Engineer: A tryptophan sits among the methionines and other greasy side chains on a helical face of our target, a PrgI family protein from Asticcacaulis. The starting design is a 68-residue minibinder with two helices.

Target: MTARVTIDQAIQKARMTVHMPATCIMFAAWGQALILVPSGQLPQVFLFMSMAVAVSGWPLAWLYRAWMTPRWKLWAYAGAGNVQQMKDAAIVAKVIGPDGGFSEKSEICSKEMRAQILRLEGRA

Starting binder: QEEEKYFKKIFIPMIAEEIQKLEAALARLRRRRRRSGSREEREQLRILEILLEFHLEYLEEQLEIFRQ

This is the structural model for those sequences.
């Protein structure tokens, strides 16, 4: 049973495919506001619009992470030589949340995908 | 290894710089709110300060993830 994916490779993949794009969503949403709002040069209507766009970055980044995390789990566990070791390392690196936490409960995936993830983790 | 080098040389410093810009923006907004004579302006500025403070917390959390 030879591992196809190392733990370091999997964790870096999570950073690149899950967390970096979520952070880029935040940069795009907040980048324009950080330039415009402190300047004081916008009419009040556009200031409000700018802040509404910025605030939307939080739910969008959260939704992206919620959607991508279970897909990363399936990929990582399928290639892992030891799924529990992979999972524990991912939790320590903070790329996934602990069992039963808000992050896991908020993951967006089908019932079938959830069952496969839990089976690979030995929890179902 | 190329991805880890990119994170340490480019992405992590970029987030750290954004945090510094955000702290500077907060300082400017707090000064403007303290000097404002209008209650409406002070309330609007306080809302903006609160939102920027939440964004700062988010960036600090993300920086922790990438530095591990």
């Amino acid at each position: 049973m030879t591992a196809r994916v190392t733990i370091d490779q999997a964790i870096q993949k999570a950073r690149m495919t899950v967390h970096m794009p979520a952070t880029c969503i935040m940069f795009a949403a907040w980048g324009q506001a950080l330039i415009l709002v402190p300047s004081g040069q916008l009419p009040q209507v556009f200031l409000f619009m700018s802040m509404a766009v910025a605030v939307s970055g939080w739910p969008l980044a959260w939704l992206y992470r919620a959607w991508m995390t279970p897909r990363w789990k399936l990929w990582a566990y399928a290639g892992a030589g030891n799924v529990q070791q992979m999972k524990d390392a991912a939790i320590v690196a903070k790329v996934i949340g602990p069992d039963g936490g808000f992050s896991e409960k908020s993951e967006i995936c089908s019932k079938e995908m959830r069952a496969q993830i839990l089976r690979l983790e030995g929890r179902a | 290894q190329e991805e880890e080098k990119y994170f340490k040389k480019i992405f992590i410093p970029m987030i750290a710089e954004e945090i510094q810009k955000l702290e500077a923006a907060l300082a400017r907004l707090r000064r403007r709110r303290r000097r404002s004579g209008s209650r409406e302006e002070r309330e609007q500025l306080r809302i903006l300060e609160i939102l920027l403070e939440f964004h700062l917390e988010y960036l600090e959390e993300q920086l922790e993830i990438f530095r591990q």

Analyst: Every structure and binding effect here is inferred by computation, not observed.

Engineer: The first step is p.Leu52Phe, in the binder's second helix, where leucine rests against the target's Trp30. Does it raise, lower or preserve predicted binding?

Analyst: It raises it greatly, and the change is kept. Phenylalanine retains Trp30 and also reaches the target's Ala33, Leu34, Val37 and Met51, probably filling a hydrophobic hollow that leucine left partly empty. The binder's first helix also gains contacts with the target's Leu34 and Pro38.

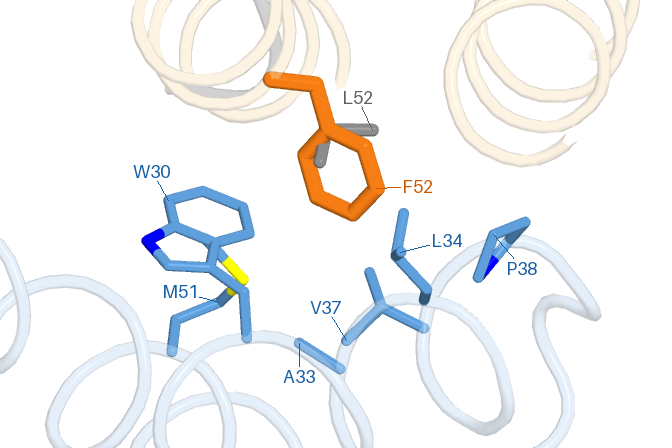
The change p.Leu52Phe by Trp30, Ala33, Leu34, Val37 and Met51, with the old side chain gray, the new one orange and target residues blue. Only one of the repeated predictions is pictured each time, with dashes for its possible hydrogen bonds; the text goes by what most predictions agree on, which may be fewer bonds.

Engineer: Binder Gln62, in the second helix, hydrogen-bonds to the target's Thr23. If the best design so far acquires p.Gln62Lys, which way does binding move?

Analyst: Probably nowhere, by the prediction, so glutamine stays. Lysine bonds to the target's His19 instead, and binder Tyr58 loses a hydrogen bond to the target's Arg65. The polar partners here seem negotiable.

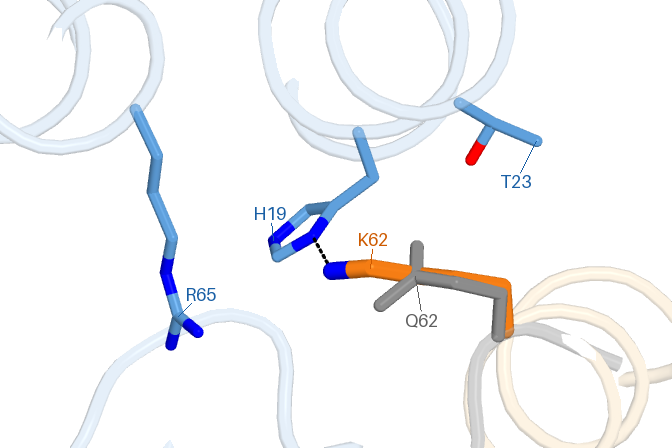
The change p.Gln62Lys near the target's His19, Thr23 and Arg65.

Engineer: In the binder's first helix, Phe7 lies against the target's Arg15, Met16 and Met20. True or false: with p.Phe7His, it no longer binds as well.

Analyst: False; it is predicted to bind about as well, and the change is dropped. Histidine keeps only Met16, while binder Phe11 gains the target's Phe27 and binder Ile65 its His19. A large hydrophobic ring appears dispensable at position 7.

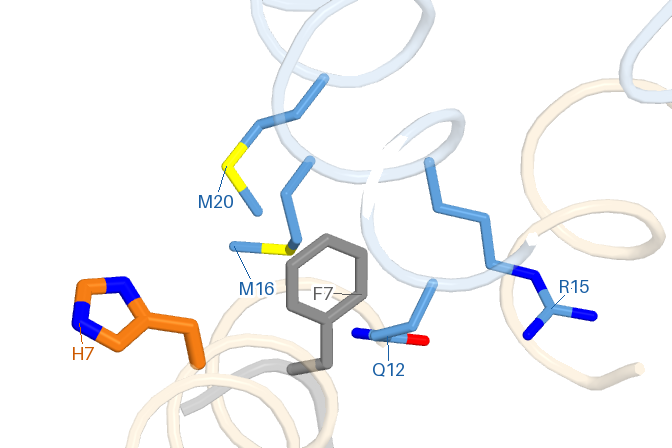
The change p.Phe7His near the target's Arg15, Met16 and Met20.

Engineer: Farther along that helix, Ala25 touches the target's Pro38. Does p.Ala25Ser make a better binder?

Analyst: No, it is much the same in the model, so alanine remains. Serine keeps Pro38 and hydrogen-bonds to the backbone of the target's Leu34. That bond may only repay the cost of taking a hydroxyl out of water.

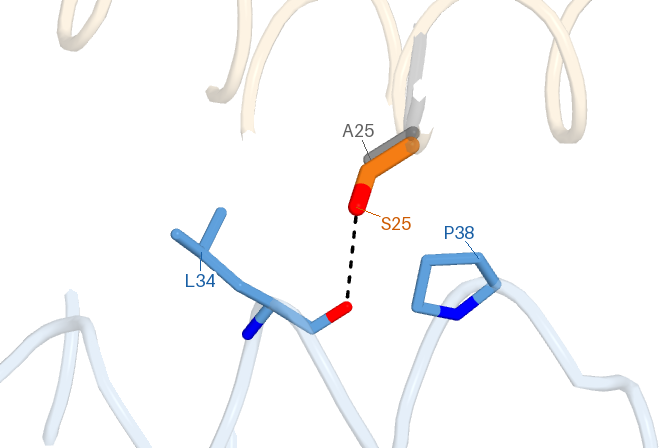
The change p.Ala25Ser beside the target's Leu34 and Pro38.

Engineer: Binder Glu3 leans on the target's Met16. Would a p.Glu3Lys variant lose grip?

Analyst: No, its predicted grip holds level, and we keep glutamate. Lysine finds no lasting partner, suggesting that this spot near the chain's start contributes little.

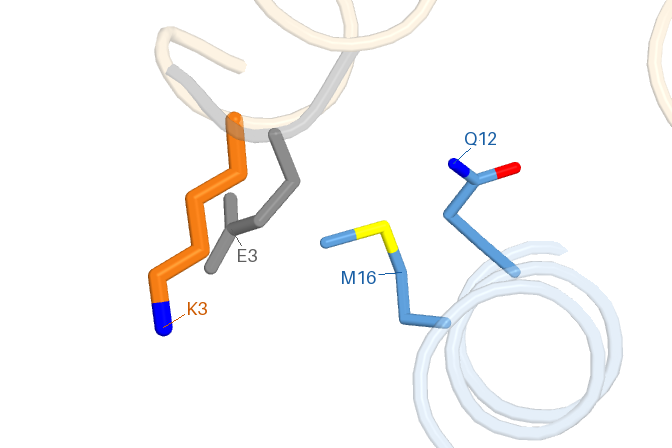
The change p.Glu3Lys near the target's Gln12 and Met16.

Engineer: Leu22, in the binder's first helix, contacts the target's Leu34. What consequence does p.Leu22Thr have?

Analyst: Predicted binding becomes stronger, and this is now the best design so far. Threonine still touches Leu34. Binder Phe11 gains the target's Phe27, binder Ile65 its His19, and the Gln44 residues of the two chains form a hydrogen bond. A shorter side chain may let the helix settle better, but these contacts also appear in steps that brought no gain, so they don't explain this one.

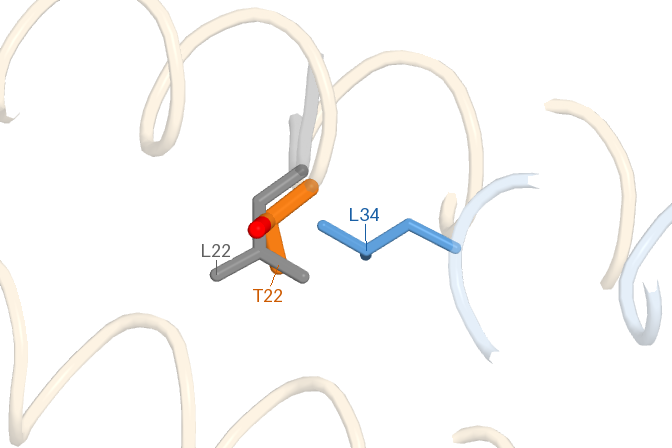
The change p.Leu22Thr beside the target's Leu34.

Engineer: Binder Phe7 now meets the target's Gln12, Arg15 and Met16, while neighboring Lys8 has no steady partner. Do p.Phe7Met and p.Lys8Ile together raise, lower or preserve binding?

Analyst: They raise it in the prediction, and both are carried forward. Met7 touches Met16, and Ile8 takes over the Gln12, Arg15 and Met16 patch. Binder Glu4 also gains a salt bridge with the target's Lys13. Isoleucine plausibly suits methionine and the carbon stems of those polar residues, though neither change can be credited alone.

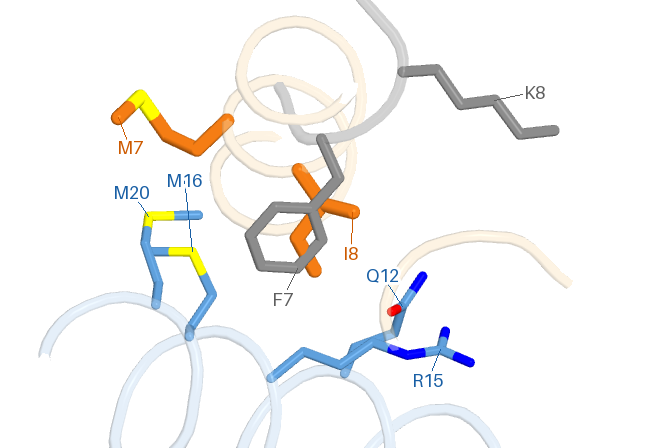
The changes p.Phe7Met and p.Lys8Ile near the target's Gln12, Arg15, Met16 and Met20, with the old binder laid onto the new pose.

Engineer: Binder Lys21 only grazes the target's Leu34. Given p.Lys21Ala, where does binding go?

Analyst: Most likely it stays flat, by the model, and lysine stays too. Alanine is equally marginal against Leu34, so the position seems peripheral.

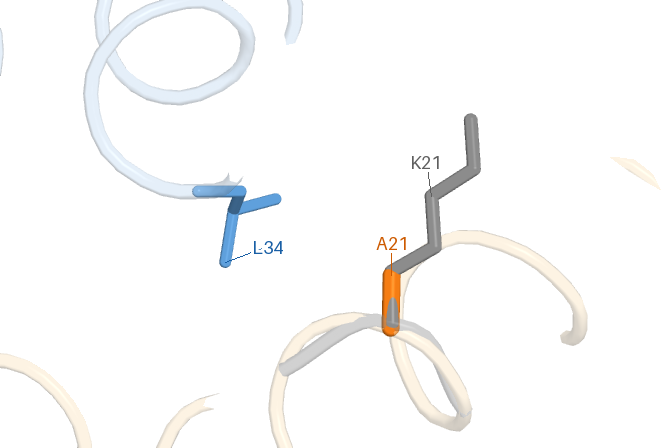
The change p.Lys21Ala near the target's Leu34.

Engineer: Binder Ile15 sits against the target's Phe27, and Thr22 against its Leu34. True or false: p.Ile15Val with p.Thr22Val weakens binding.

Analyst: False; computed binding is about equal, and neither is adopted. Each valine keeps its predecessor's partner, although binder Ile8 slips off the target's Met16 and binder Met14 off Phe27. Valine resembles threonine in shape, hinting that size matters more than the hydroxyl at 22, but the pairing leaves that uncertain.

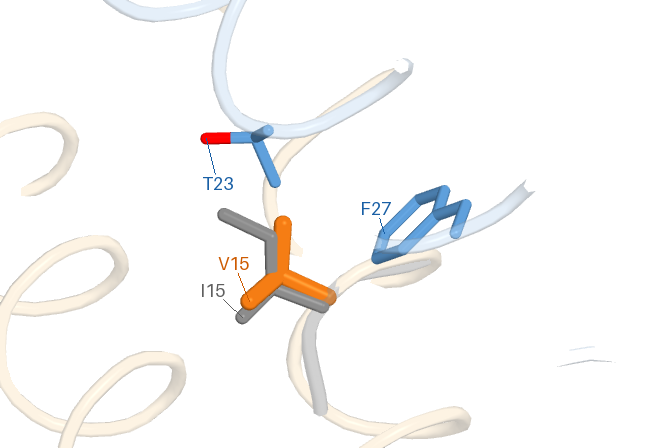
The change p.Ile15Val near the target's Thr23 and Phe27.

Engineer: In the same helix, Glu18 touches the target's Phe27 and Arg28 its Pro38. Do p.Glu18Thr and p.Arg28Glu make a better binder?

Analyst: No, the prediction is little different, so both are left behind. The new residues keep the same partners, while binder Leu59 loses Phe27. These contacts probably rely on side-chain carbons more than on charge.

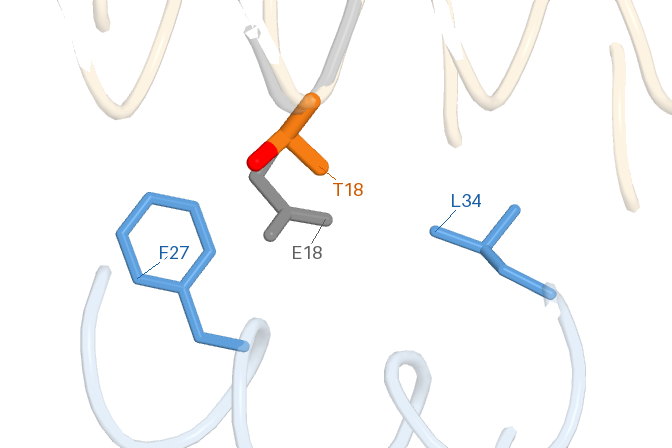
The change p.Glu18Thr near the target's Phe27 and Leu34.

Engineer: At the binder's tip, Gln1 brushes the target's Gln9. Would p.Gln1Asn loosen its grip?

Analyst: No, the modelled grip is about the same, and glutamine is retained. The shorter asparagine loses steady contact, which likely matters little at a loose chain end.

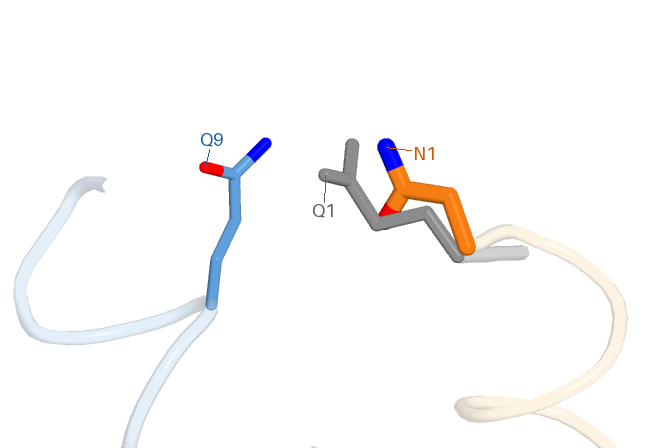
The change p.Gln1Asn near the target's Gln9.

Engineer: Binder Glu4 forms a salt bridge with the target's Lys13 and touches its Met16, while Glu18 rests on its Phe27. What follows from p.Glu4Asp plus p.Glu18His?

Analyst: Essentially nothing for predicted binding, so neither is kept. Aspartate preserves the charge and both partners, and histidine still meets Phe27, which may explain the tie. Binder Ile65 loses its packing against the target's Lys94.

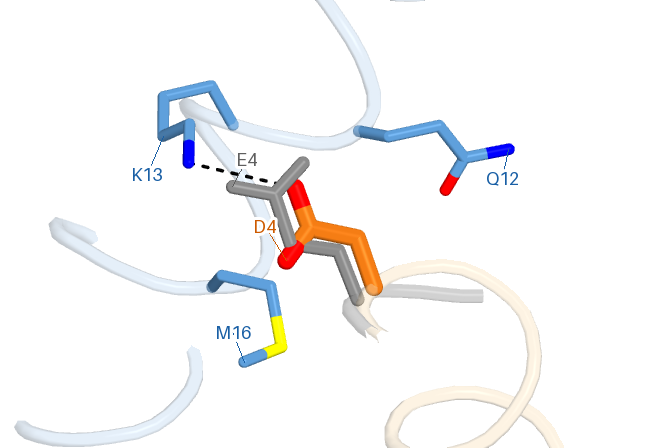
The change p.Glu4Asp near the target's Gln12, Lys13 and Met16.

Engineer: Take binder Glu18, against the target's Phe27, by itself. Does p.Glu18Asp raise, lower or preserve binding?

Analyst: It preserves it in the model, and glutamate stays. Aspartate still reaches Phe27; binder Ile15 gains the target's Thr23 as Leu59 loses Phe27. With threonine and histidine also accepted in paired changes, position 18 looks permissive.

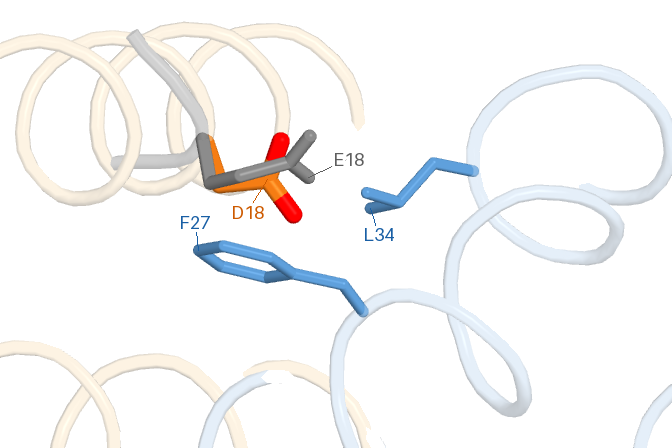
The change p.Glu18Asp near the target's Phe27 and Leu34.

Engineer: Binder Met14 also lies on the target's Phe27. Which way would p.Met14Leu move binding?

Analyst: Neither way appreciably, as computed, so methionine remains. Leucine hardly reaches the ring, but the binder's Phe11, Ile15 and Leu59 probably cover it well enough.

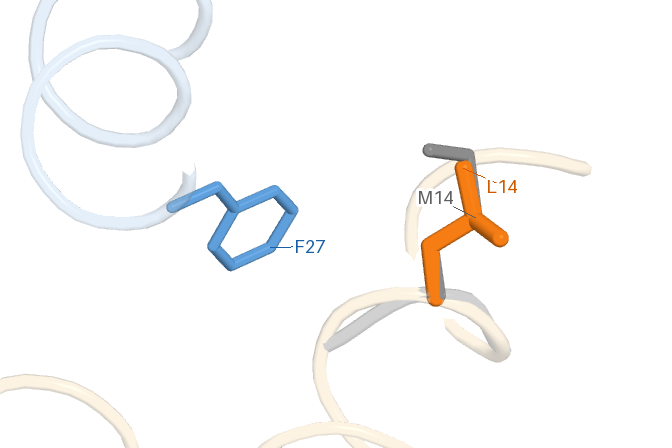
The change p.Met14Leu beside the target's Phe27.

Engineer: Late in the binder's first helix, Leu29 presses on the target's Pro38. True or false: with p.Leu29Arg, it binds less well.

Analyst: True, predicted binding is weaker, and leucine stays. Arginine still touches Pro38, but binder Arg32 loses its hydrogen bonds to the backbone of the target's Val37 and Pro38, and binder Phe52 loses the target's Ala33. Another long, positive side chain may displace Arg32, and it likely suits the nonpolar proline less well.

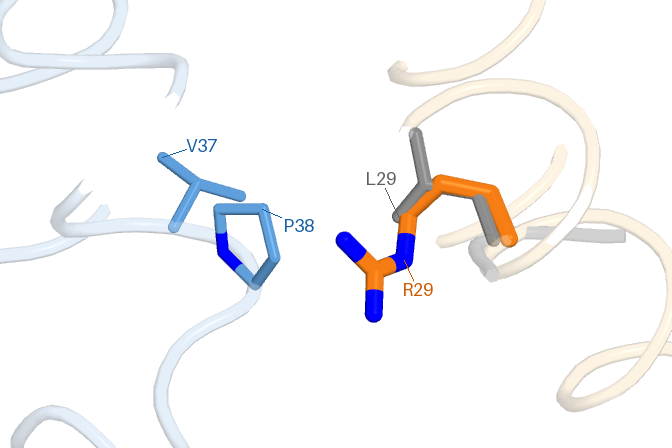
The change p.Leu29Arg near the target's Val37 and Pro38.

Engineer: In the binder's second helix, Leu51 contacts the target's Met51, Val55 and Trp58, and Leu59 its Phe27. Do p.Leu51Ile and p.Leu59Ala improve the binder?

Analyst: No, it is predicted to be about the same, and neither is taken up. Ile51 keeps Met51 but trades Val55 and Trp58 for the target's Trp30, and Ala59 still touches Phe27. Binder His55 and Tyr58 move onto Phe27 as Phe11 and Met14 leave it, so the repacking perhaps balances out.

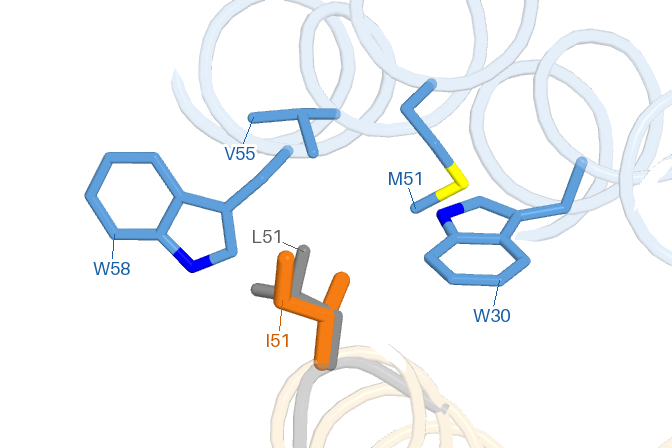
The change p.Leu51Ile among the target's Trp30, Met51, Val55 and Trp58.

Engineer: Which design is best overall?

Analyst: The one carrying p.Leu52Phe, p.Leu22Thr, p.Phe7Met and p.Lys8Ile. It is predicted to bind far better than the start, with a confidently modelled interface.

Final binder: QEEEKYMIKIFIPMIAEEIQKTEAALARLRRRRRRSGSREEREQLRILEILFEFHLEYLEEQLEIFRQ

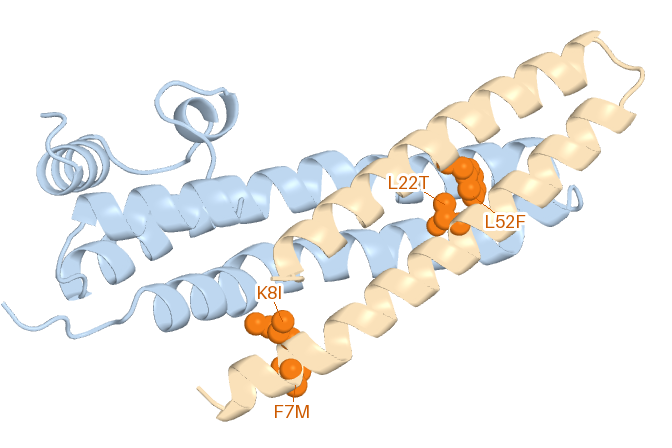
The whole final complex, with the target pale blue, the binder pale orange and side chains that differ from the start as orange spheres.

Engineer: So what does this target want from a binder?

Analyst: The predictions favor well-fitted hydrophobic packing, above all phenylalanine at binder position 52, between the target's Trp30, Ala33, Leu34, Val37 and Met51. They also favor a compact residue such as threonine at 22 against the target's Leu34, methionine and isoleucine together at 7 and 8 around its Met16, and leucine at 29 on its Pro38.

The binder's nonpolar Phe11, Ile15 and Leu59 cover the target's Phe27, and Leu48 and Leu51 cover its Met51. At the edges, binder Glu4 and Glu64 pair with the target's Lys13 and Lys94, and binder Arg32 bonds to its backbone, though the individual worth of these contacts is untested.

Avoid arginine at 29, and expect little from the swaps tried at 1, 3, 14, 18, 21, 25 and 62. An added hydrogen bond does not by itself bring stronger predicted binding.